The starting design is a 66-residue helical minibinder set against a PaaI family thioesterase from Eubacteriales. Every structure and outcome here comes from computation, and none has been measured.

Target sequence: MGDALVYLRNRQENGGYNGMHGLHVAAVGEGYAEVLLPASEKILNPLGDVHGGAIYTLCDVAAGTAAASRGRVGVTLSANVNYLRPGRAGEALTAVTKEIKHGRQTAVYEVEVTQGARAIASAVFTMFYVDRELKTLP

Starting design: SLEEELNRVLTPEEREKGFQILAEELRKAGASEKTVRQFRSSVSSVKRLSLESMIFLFEQTLKQKQ

Predicted starting complex, target first:
Amino acid sequence: MGDALVYLRNRQENGGYNGMHGLHVAAVGEGYAEVLLPASEKILNPLGDVHGGAIYTLCDVAAGTAAASRGRVGVTLSANVNYLRPGRAGEALTAVTKEIKHGRQTAVYEVEVTQGARAIASAVFTMFYVDRELKTLP
Amino acid sequence: SLEEELNRVLTPEEREKGFQILAEELRKAGASEKTVRQFRSSVSSVKRLSLESMIFLFEQTLKQKQ
Repeated sequence: MGDALVYLRNRQENGGYNGMHGLHVAAVGEGYAEVLLPASEKILNPLGDVHGGAIYTLCDVAAGTAAASRGRVGVTLSANVNYLRPGRAGEALTAVTKEIKHGRQTAVYEVEVTQGARAIASAVFTMFYVDRELKTLP
Repeated sequence: SLEEELNRVLTPEEREKGFQILAEELRKAGASEKTVRQFRSSVSSVKRLSLESMIFLFEQTLKQKQ
């Protein structure tokens, strides 16, 4: 079975900027994605906490992957990220999506980012479909 | 298949068993108990955890140790 998880993992993880962060697609469903940002020194800010830009990218990839799990290609139209707690070095961050709306031209996802039991960020992403289809793996 | 089994979502019992095995491997590699706790935290964050993802987190944790 060339399922969506394997396809999306390959696309999202090998896509240049995402690969620089080491992002990993852990799970997908219909309008659902779970993405990991592993611990590394390369994503830290000068204070030694996880850089807000890395957290943004994690959220963006999670929302984009969730949209793509519906078989379409989405780009980010708008986003709002609230940074609730500093991301600690040494632990992975997990982003989990919740599909709020799956529309004809757009989709809206909430993204929650955690480290263990700690809430790190909460975001809302609006994805815009660029009228392409998600191809299956050969 | 092996791929399907690696990506199957683990039960709570399977998560704990897998964690304990990999935590011991971390200790054998010289990881501190702090590092083992960090690994537990990383694993605990994942809602739909597969063996594939647990191994991914283990390998990333090893890289930090080195």

The binder's third and fourth helices, and the loop between them, lie across the target's strands and neighbouring loops. Its first helix reaches a target helix carrying Leu5, Val6 and Arg9.

Does Gln64Tyr improve predicted affinity? Gln64, in the binder's fourth helix, rests against target Ala39 and Gly90 and hydrogen-bonds to the Gly90 backbone. Yes, predicted affinity improves, and this becomes the running best. Tyrosine gives up that bond but also reaches target Ser40 and Glu41, so its broad ring probably covers these loops better.

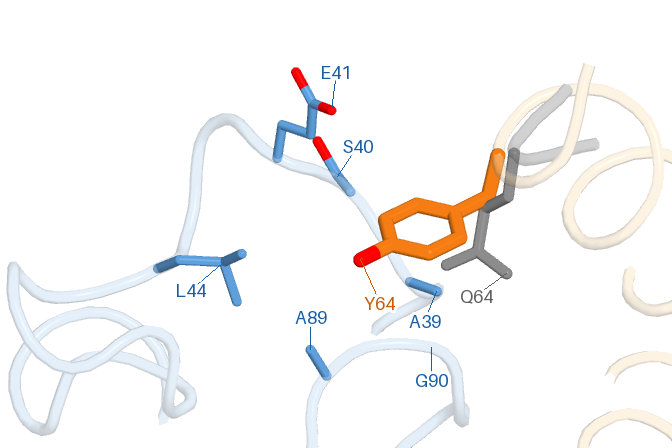
Gln64Tyr near target Ala39, Ser40, Glu41 and Gly90, with the old side chain gray, the new one orange and target residues blue. Only one of the repeated predictions is pictured each time, with dashes for its possible hydrogen bonds; a bond that most other predictions lack is treated as absent in the text.

Is Glu24Asn likely to gain or lose affinity? Binder Glu24 sits in the second helix, with no lasting target contact. Likely neither, so the edit is left behind. Asparagine also stays clear of the target, which may be why the charge matters little.

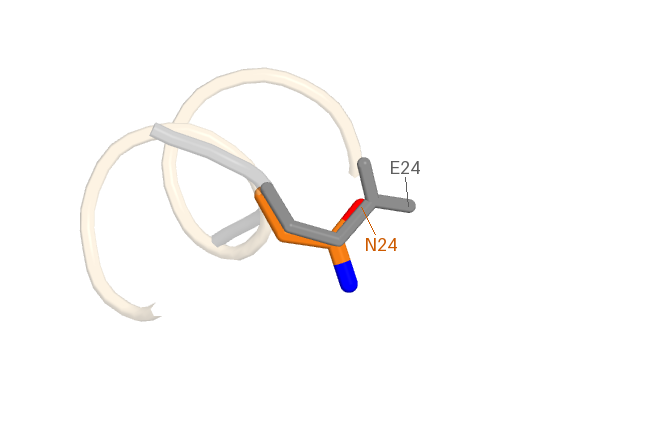
Glu24Asn, with no target residue near enough to draw.

How does Glu3Asp affect modelled affinity? Glu3, in the binder's first helix, leans on target Val6. It comes out about neutral and is not kept. The shorter aspartate loses that contact, suggesting it contributes little.

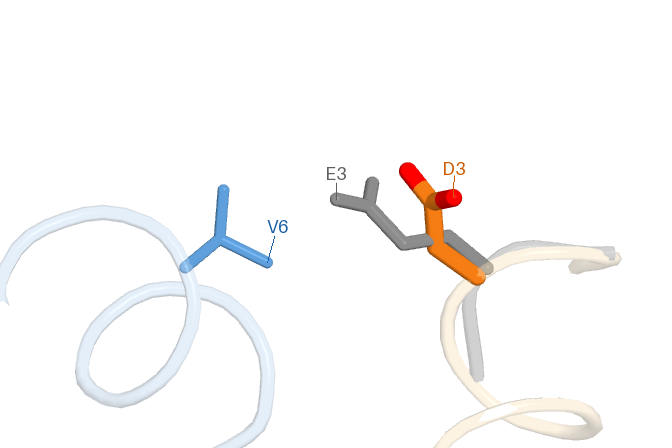
Glu3Asp beside target Val6.

What does Val46Gly do to complex formation? Val46, in the binder's loop, only grazes target Glu34, Leu36 and Thr94 in the running best. Complex formation is predicted to be strongly disfavoured, and valine stays. The variant cannot be placed reliably on the target. Glycine may leave the loop too flexible, or remove packing that holds its shape.

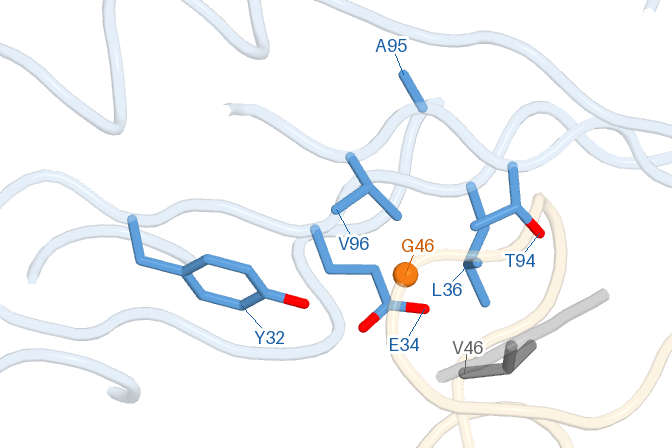
Val46Gly laid onto the earlier design's pose, near target Glu34, Leu36 and Thr94.

Which is predicted to bind more tightly, Leu57Ile or the running best? Leu57, in the binder's fourth helix, sits against target Leu36. The running best, by a wide margin. Isoleucine still meets Leu36, but contacts shift elsewhere: binder Ser45 trades the Gly116 backbone for target Thr94, and binder Arg48 leaves target Ala27. Branching nearer the backbone may disturb how the helix seats.

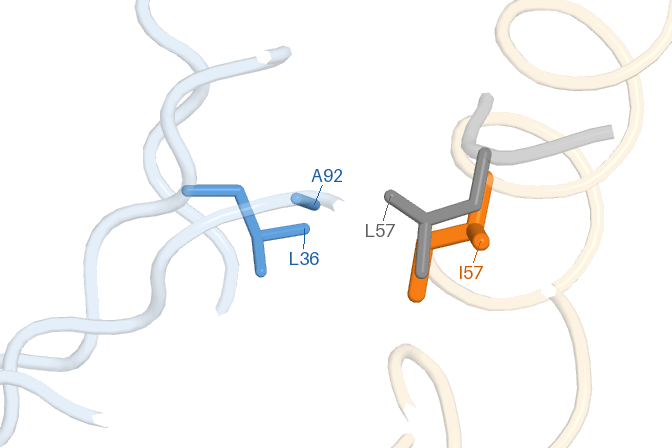
Leu57Ile with target Leu36 and Ala92.

Would Asn7Gln raise predicted affinity? Asn7, in the binder's first helix, touches target Leu5 and hydrogen-bonds to target Arg9. No, predicted affinity drops, so asparagine stays. Glutamine keeps Leu5 but loses the bond, probably because the extra carbon misplaces its amide.

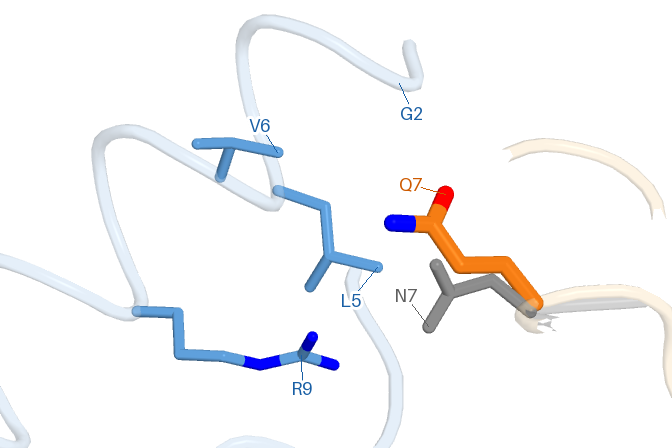
Asn7Gln near target Leu5, Val6 and Arg9.

Should we expect Val46Tyr to gain or lose affinity? This is again the binder's loop valine, which brushes target Glu34, Leu36 and Thr94. It is likely to lose a great deal and is set aside. No dependable binding arrangement emerges, perhaps because the ring is too bulky. Together with glycine, this suggests the position needs a side chain of moderate size.

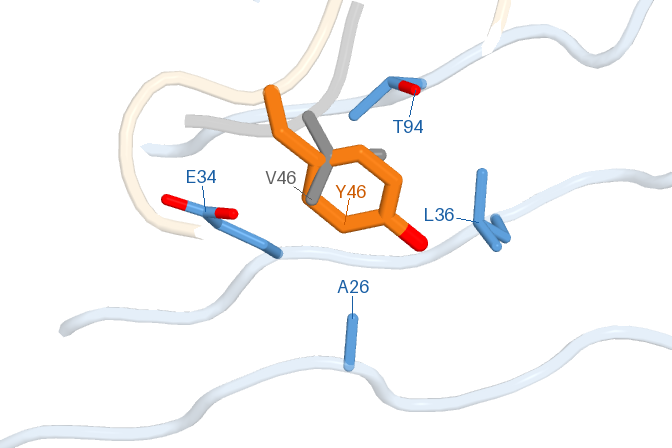
Val46Tyr near target Ala26, Glu34, Leu36 and Thr94.

Is Ser41Ile predicted to enhance affinity, reduce it or leave it alone? Ser41, in the binder's third helix, lies against target Glu91 and hydrogen-bonds to it and to the Gly116 backbone. The prediction is affinity-enhancing, making this the running best. Isoleucine loses those bonds but stays against Glu91. Covering that residue's carbon chain, or steadying the helix, may be worth more than exposed hydrogen bonds.

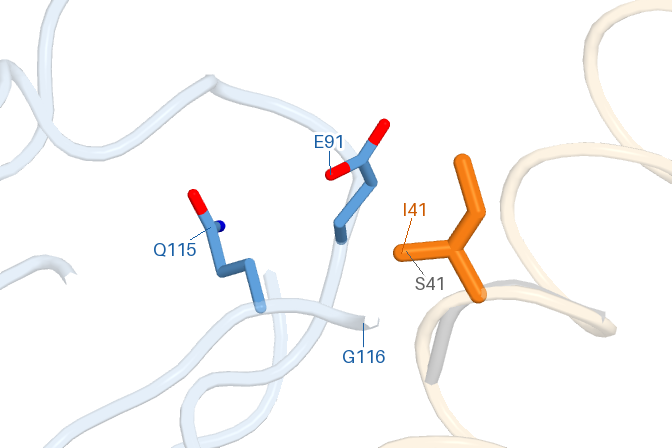
Ser41Ile with target Glu91, Gln115 and Gly116.

How does Ile41Ser+Phe56Tyr+Tyr64Gln affect complex formation? Binder Ile41 meets target Glu91, and Tyr64 covers target Ala39, Ser40, Glu41 and Gly90. Phe56, in the fourth helix, nestles against target His24, Leu36 and Pro38. Complex formation is predicted to be heavily disfavoured, and none of the edits is kept. Ser41 regains its bond to Glu91, Gln64 touches only Ala39, and Tyr56 leaves Leu36 while bonding to the target's Gly22 backbone. Undoing the earlier gains probably hurts, so the share due to Tyr56 is unclear.

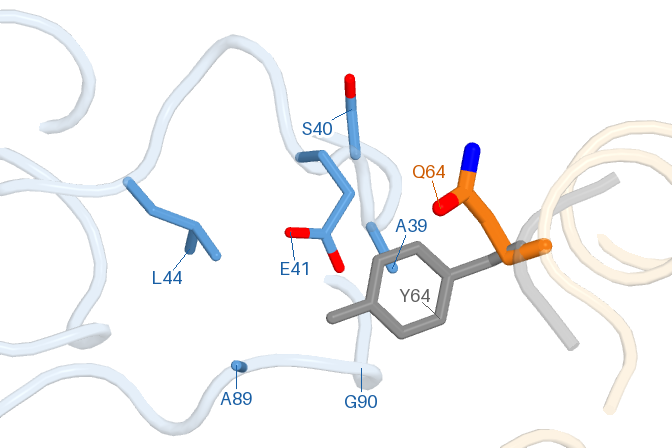
Tyr64Gln near target Ala39, Ser40, Glu41 and Gly90.

Which should bind more tightly, Ile41Glu+Glu52Ser+Phe56Tyr or the running best? Binder Ile41 rests on target Glu91, and Phe56 on His24, Leu36 and Pro38. Glu52, in the fourth helix, forms a salt bridge with target Arg9 and a hydrogen bond with His24. The running best is predicted to bind far more tightly. The binder's new Glu41 puts negative charge beside Glu91, Ser52 keeps only a hydrogen bond to Arg9, and Tyr56 again swaps Leu36 for Gly22. Any of these could contribute.

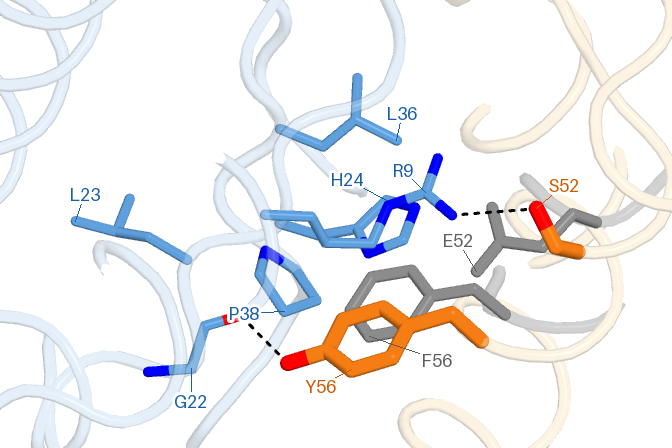
Phe56Tyr and Glu52Ser near target Arg9, Gly22, His24, Leu36 and Pro38.

Does Ala31Leu+Gln60Glu+Lys65Phe improve predicted affinity? Binder Gln60, in the fourth helix, touches target Pro38, while Lys65 in that helix and Ala31 in a loop make no lasting target contact. Yes, predicted affinity improves, and all three edits join the running best. Phe65 now lies on target Gly90, which binder Gln38 leaves. Glu60 keeps Pro38, and Leu31 stays off the target. A ring against exposed glycine backbone is a plausible benefit, but no edit is tested alone.

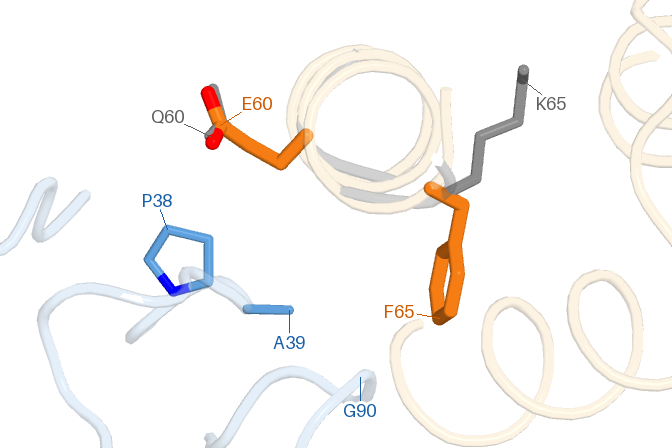
Gln60Glu and Lys65Phe with target Pro38, Ala39 and Gly90.

Is Glu60Leu likely to gain or lose affinity? The binder's Glu60 rests against target Pro38. It is likely to lose heavily, so glutamate stays. Leucine still touches Pro38, but binder Phe56 loses it, while Ile41 and Ser42 lose target Gln115 and Ala92 respectively. Lys47 picks up target Val96. A branched, nonpolar side chain may unsettle a fit that accepts the polar glutamine or glutamate.

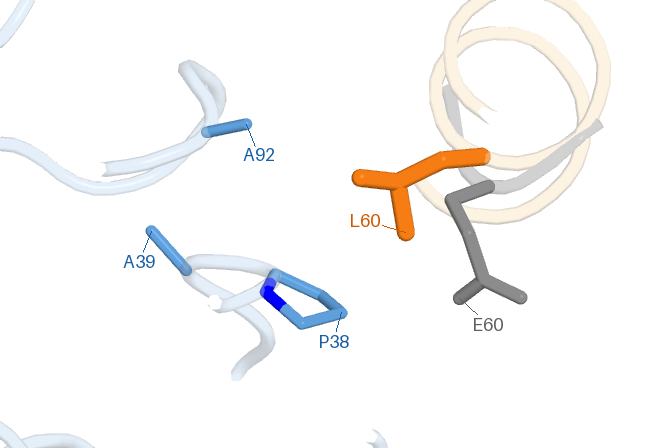
Glu60Leu with target Pro38, Ala39 and Ala92.

What is the predicted effect of Gln38Glu+Arg48Asp+Glu52Arg on affinity? Binder Gln38, in the third helix, touches target Glu91. Arg48, in the loop, lies along target Ala27 and Tyr32 and bonds to Glu34 through its backbone, while Glu52 pairs with target Arg9. The set is predicted to be strongly affinity-reducing and is dropped. Glu38 keeps Glu91 and adds Gly90. Asp48 retains the backbone bond but loses Ala27 and Tyr32 and brings negative charge near Glu34, and Arg52 faces the equally positive Arg9. Repulsion is a likely cause, though the effects cannot be separated.

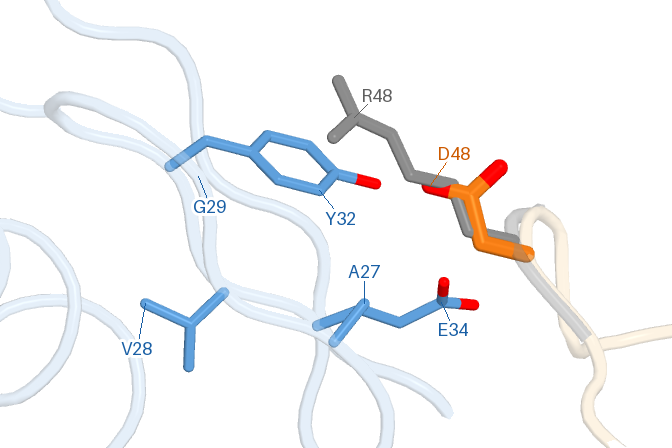
Arg48Asp near target Ala27, Tyr32 and Glu34.

What happens to complex formation with Lys47Phe? Lys47, in the binder's loop, lies against target Glu34 and hydrogen-bonds to it through its backbone. Complex formation is predicted to be disfavoured, and lysine stays. Phenylalanine keeps the bond but not the packing, and binder Glu52 sits less snugly on target Arg9. A flexible, positive side chain probably suits this acidic neighbour better.

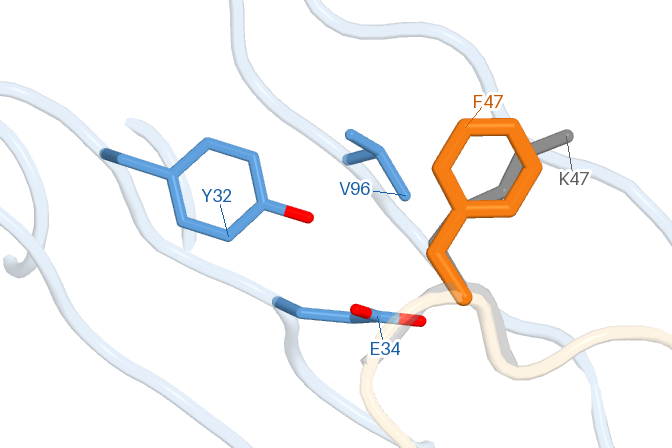
Lys47Phe with target Tyr32, Glu34 and Val96.

Between Glu52Asp+Ser53Leu+Phe56Leu and the running best, which is modelled to bind more tightly? In the binder's fourth helix, Glu52 holds target Arg9 and His24, Ser53 skims His24, Ala26 and Leu36, and Phe56 covers His24, Leu36 and Pro38. The running best, by far. The variant finds no convincing position on the target. A shorter acid, crowding at 53 or the missing ring could each be responsible.

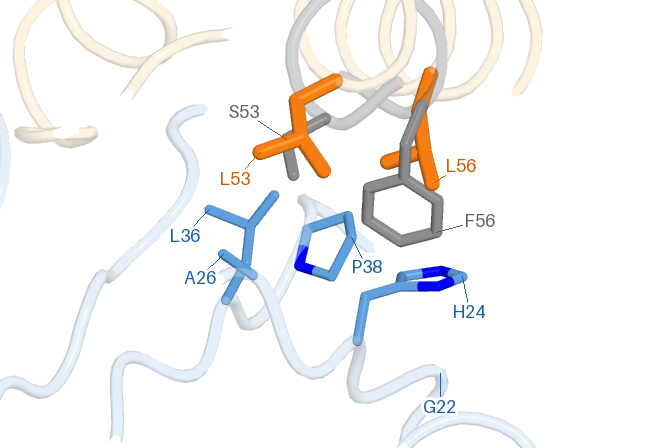
Phe56Leu and Ser53Leu near target His24, Ala26, Leu36 and Pro38.

Would Thr35Val increase predicted affinity? Thr35, in the binder's third helix, has no regular contact with the target. No, predicted affinity is steady, and threonine stays. Valine is similar in shape and also stays off the target, so the interface probably sees little difference.

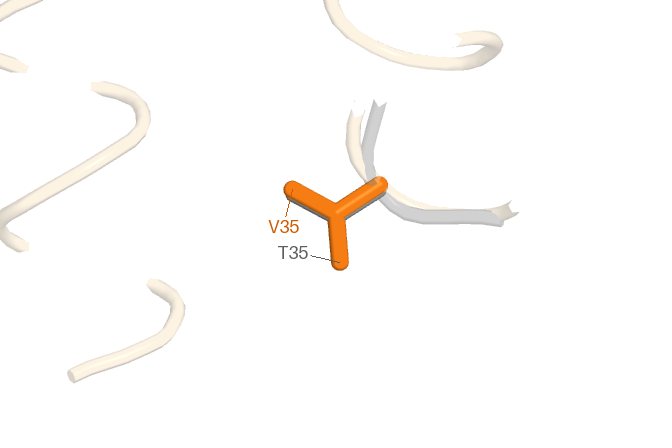
Thr35Val, with no target residue close enough to show.

The best design overall carries Ala31Leu+Ser41Ile+Gln60Glu+Gln64Tyr+Lys65Phe. It is predicted to bind far better than the start, with a confidently modelled interface.

Final design: SLEEELNRVLTPEEREKGFQILAEELRKAGLSEKTVRQFRISVSSVKRLSLESMIFLFEETLKYFQ

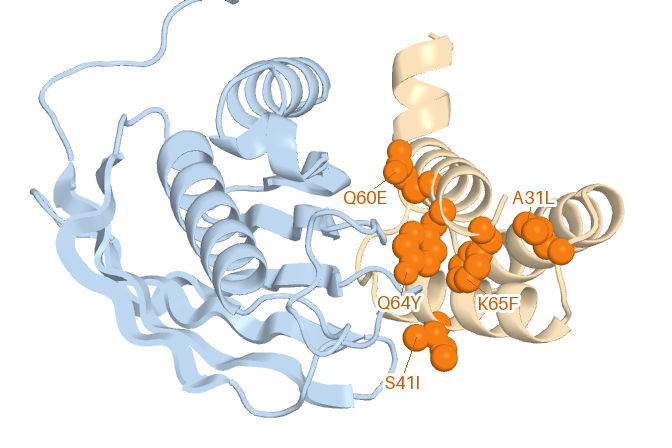
The final complex, with the target pale blue, the binder pale orange and side chains that differ from the start as orange spheres.

For this target, the predictions favour broader packing on its loops: tyrosine at binder position 64 over target Ala39 to Glu41 and Gly90, and isoleucine at 41 against target Glu91 and Gln115. Phenylalanine at 65 may help too. On the patch around target Leu36 and Pro38, they favour binder Leu57, a polar Glu60 or Gln60, and Phe56, although position 56 is only changed alongside other edits.

They also favour keeping the binder's Val46 at its modest size, Asn7 bonded to target Arg9, and Lys47 beside target Glu34. Edits made in groups point to keeping Glu52 opposite target Arg9 and Arg48 along Ala27 and Tyr32. The changes they argue against are glycine or tyrosine at 46, isoleucine at 57, leucine at 60 and, less certainly, like charges facing target Arg9, Glu34 or Glu91. Binder positions 3, 24 and 35 appear tolerant of the substitutions tried.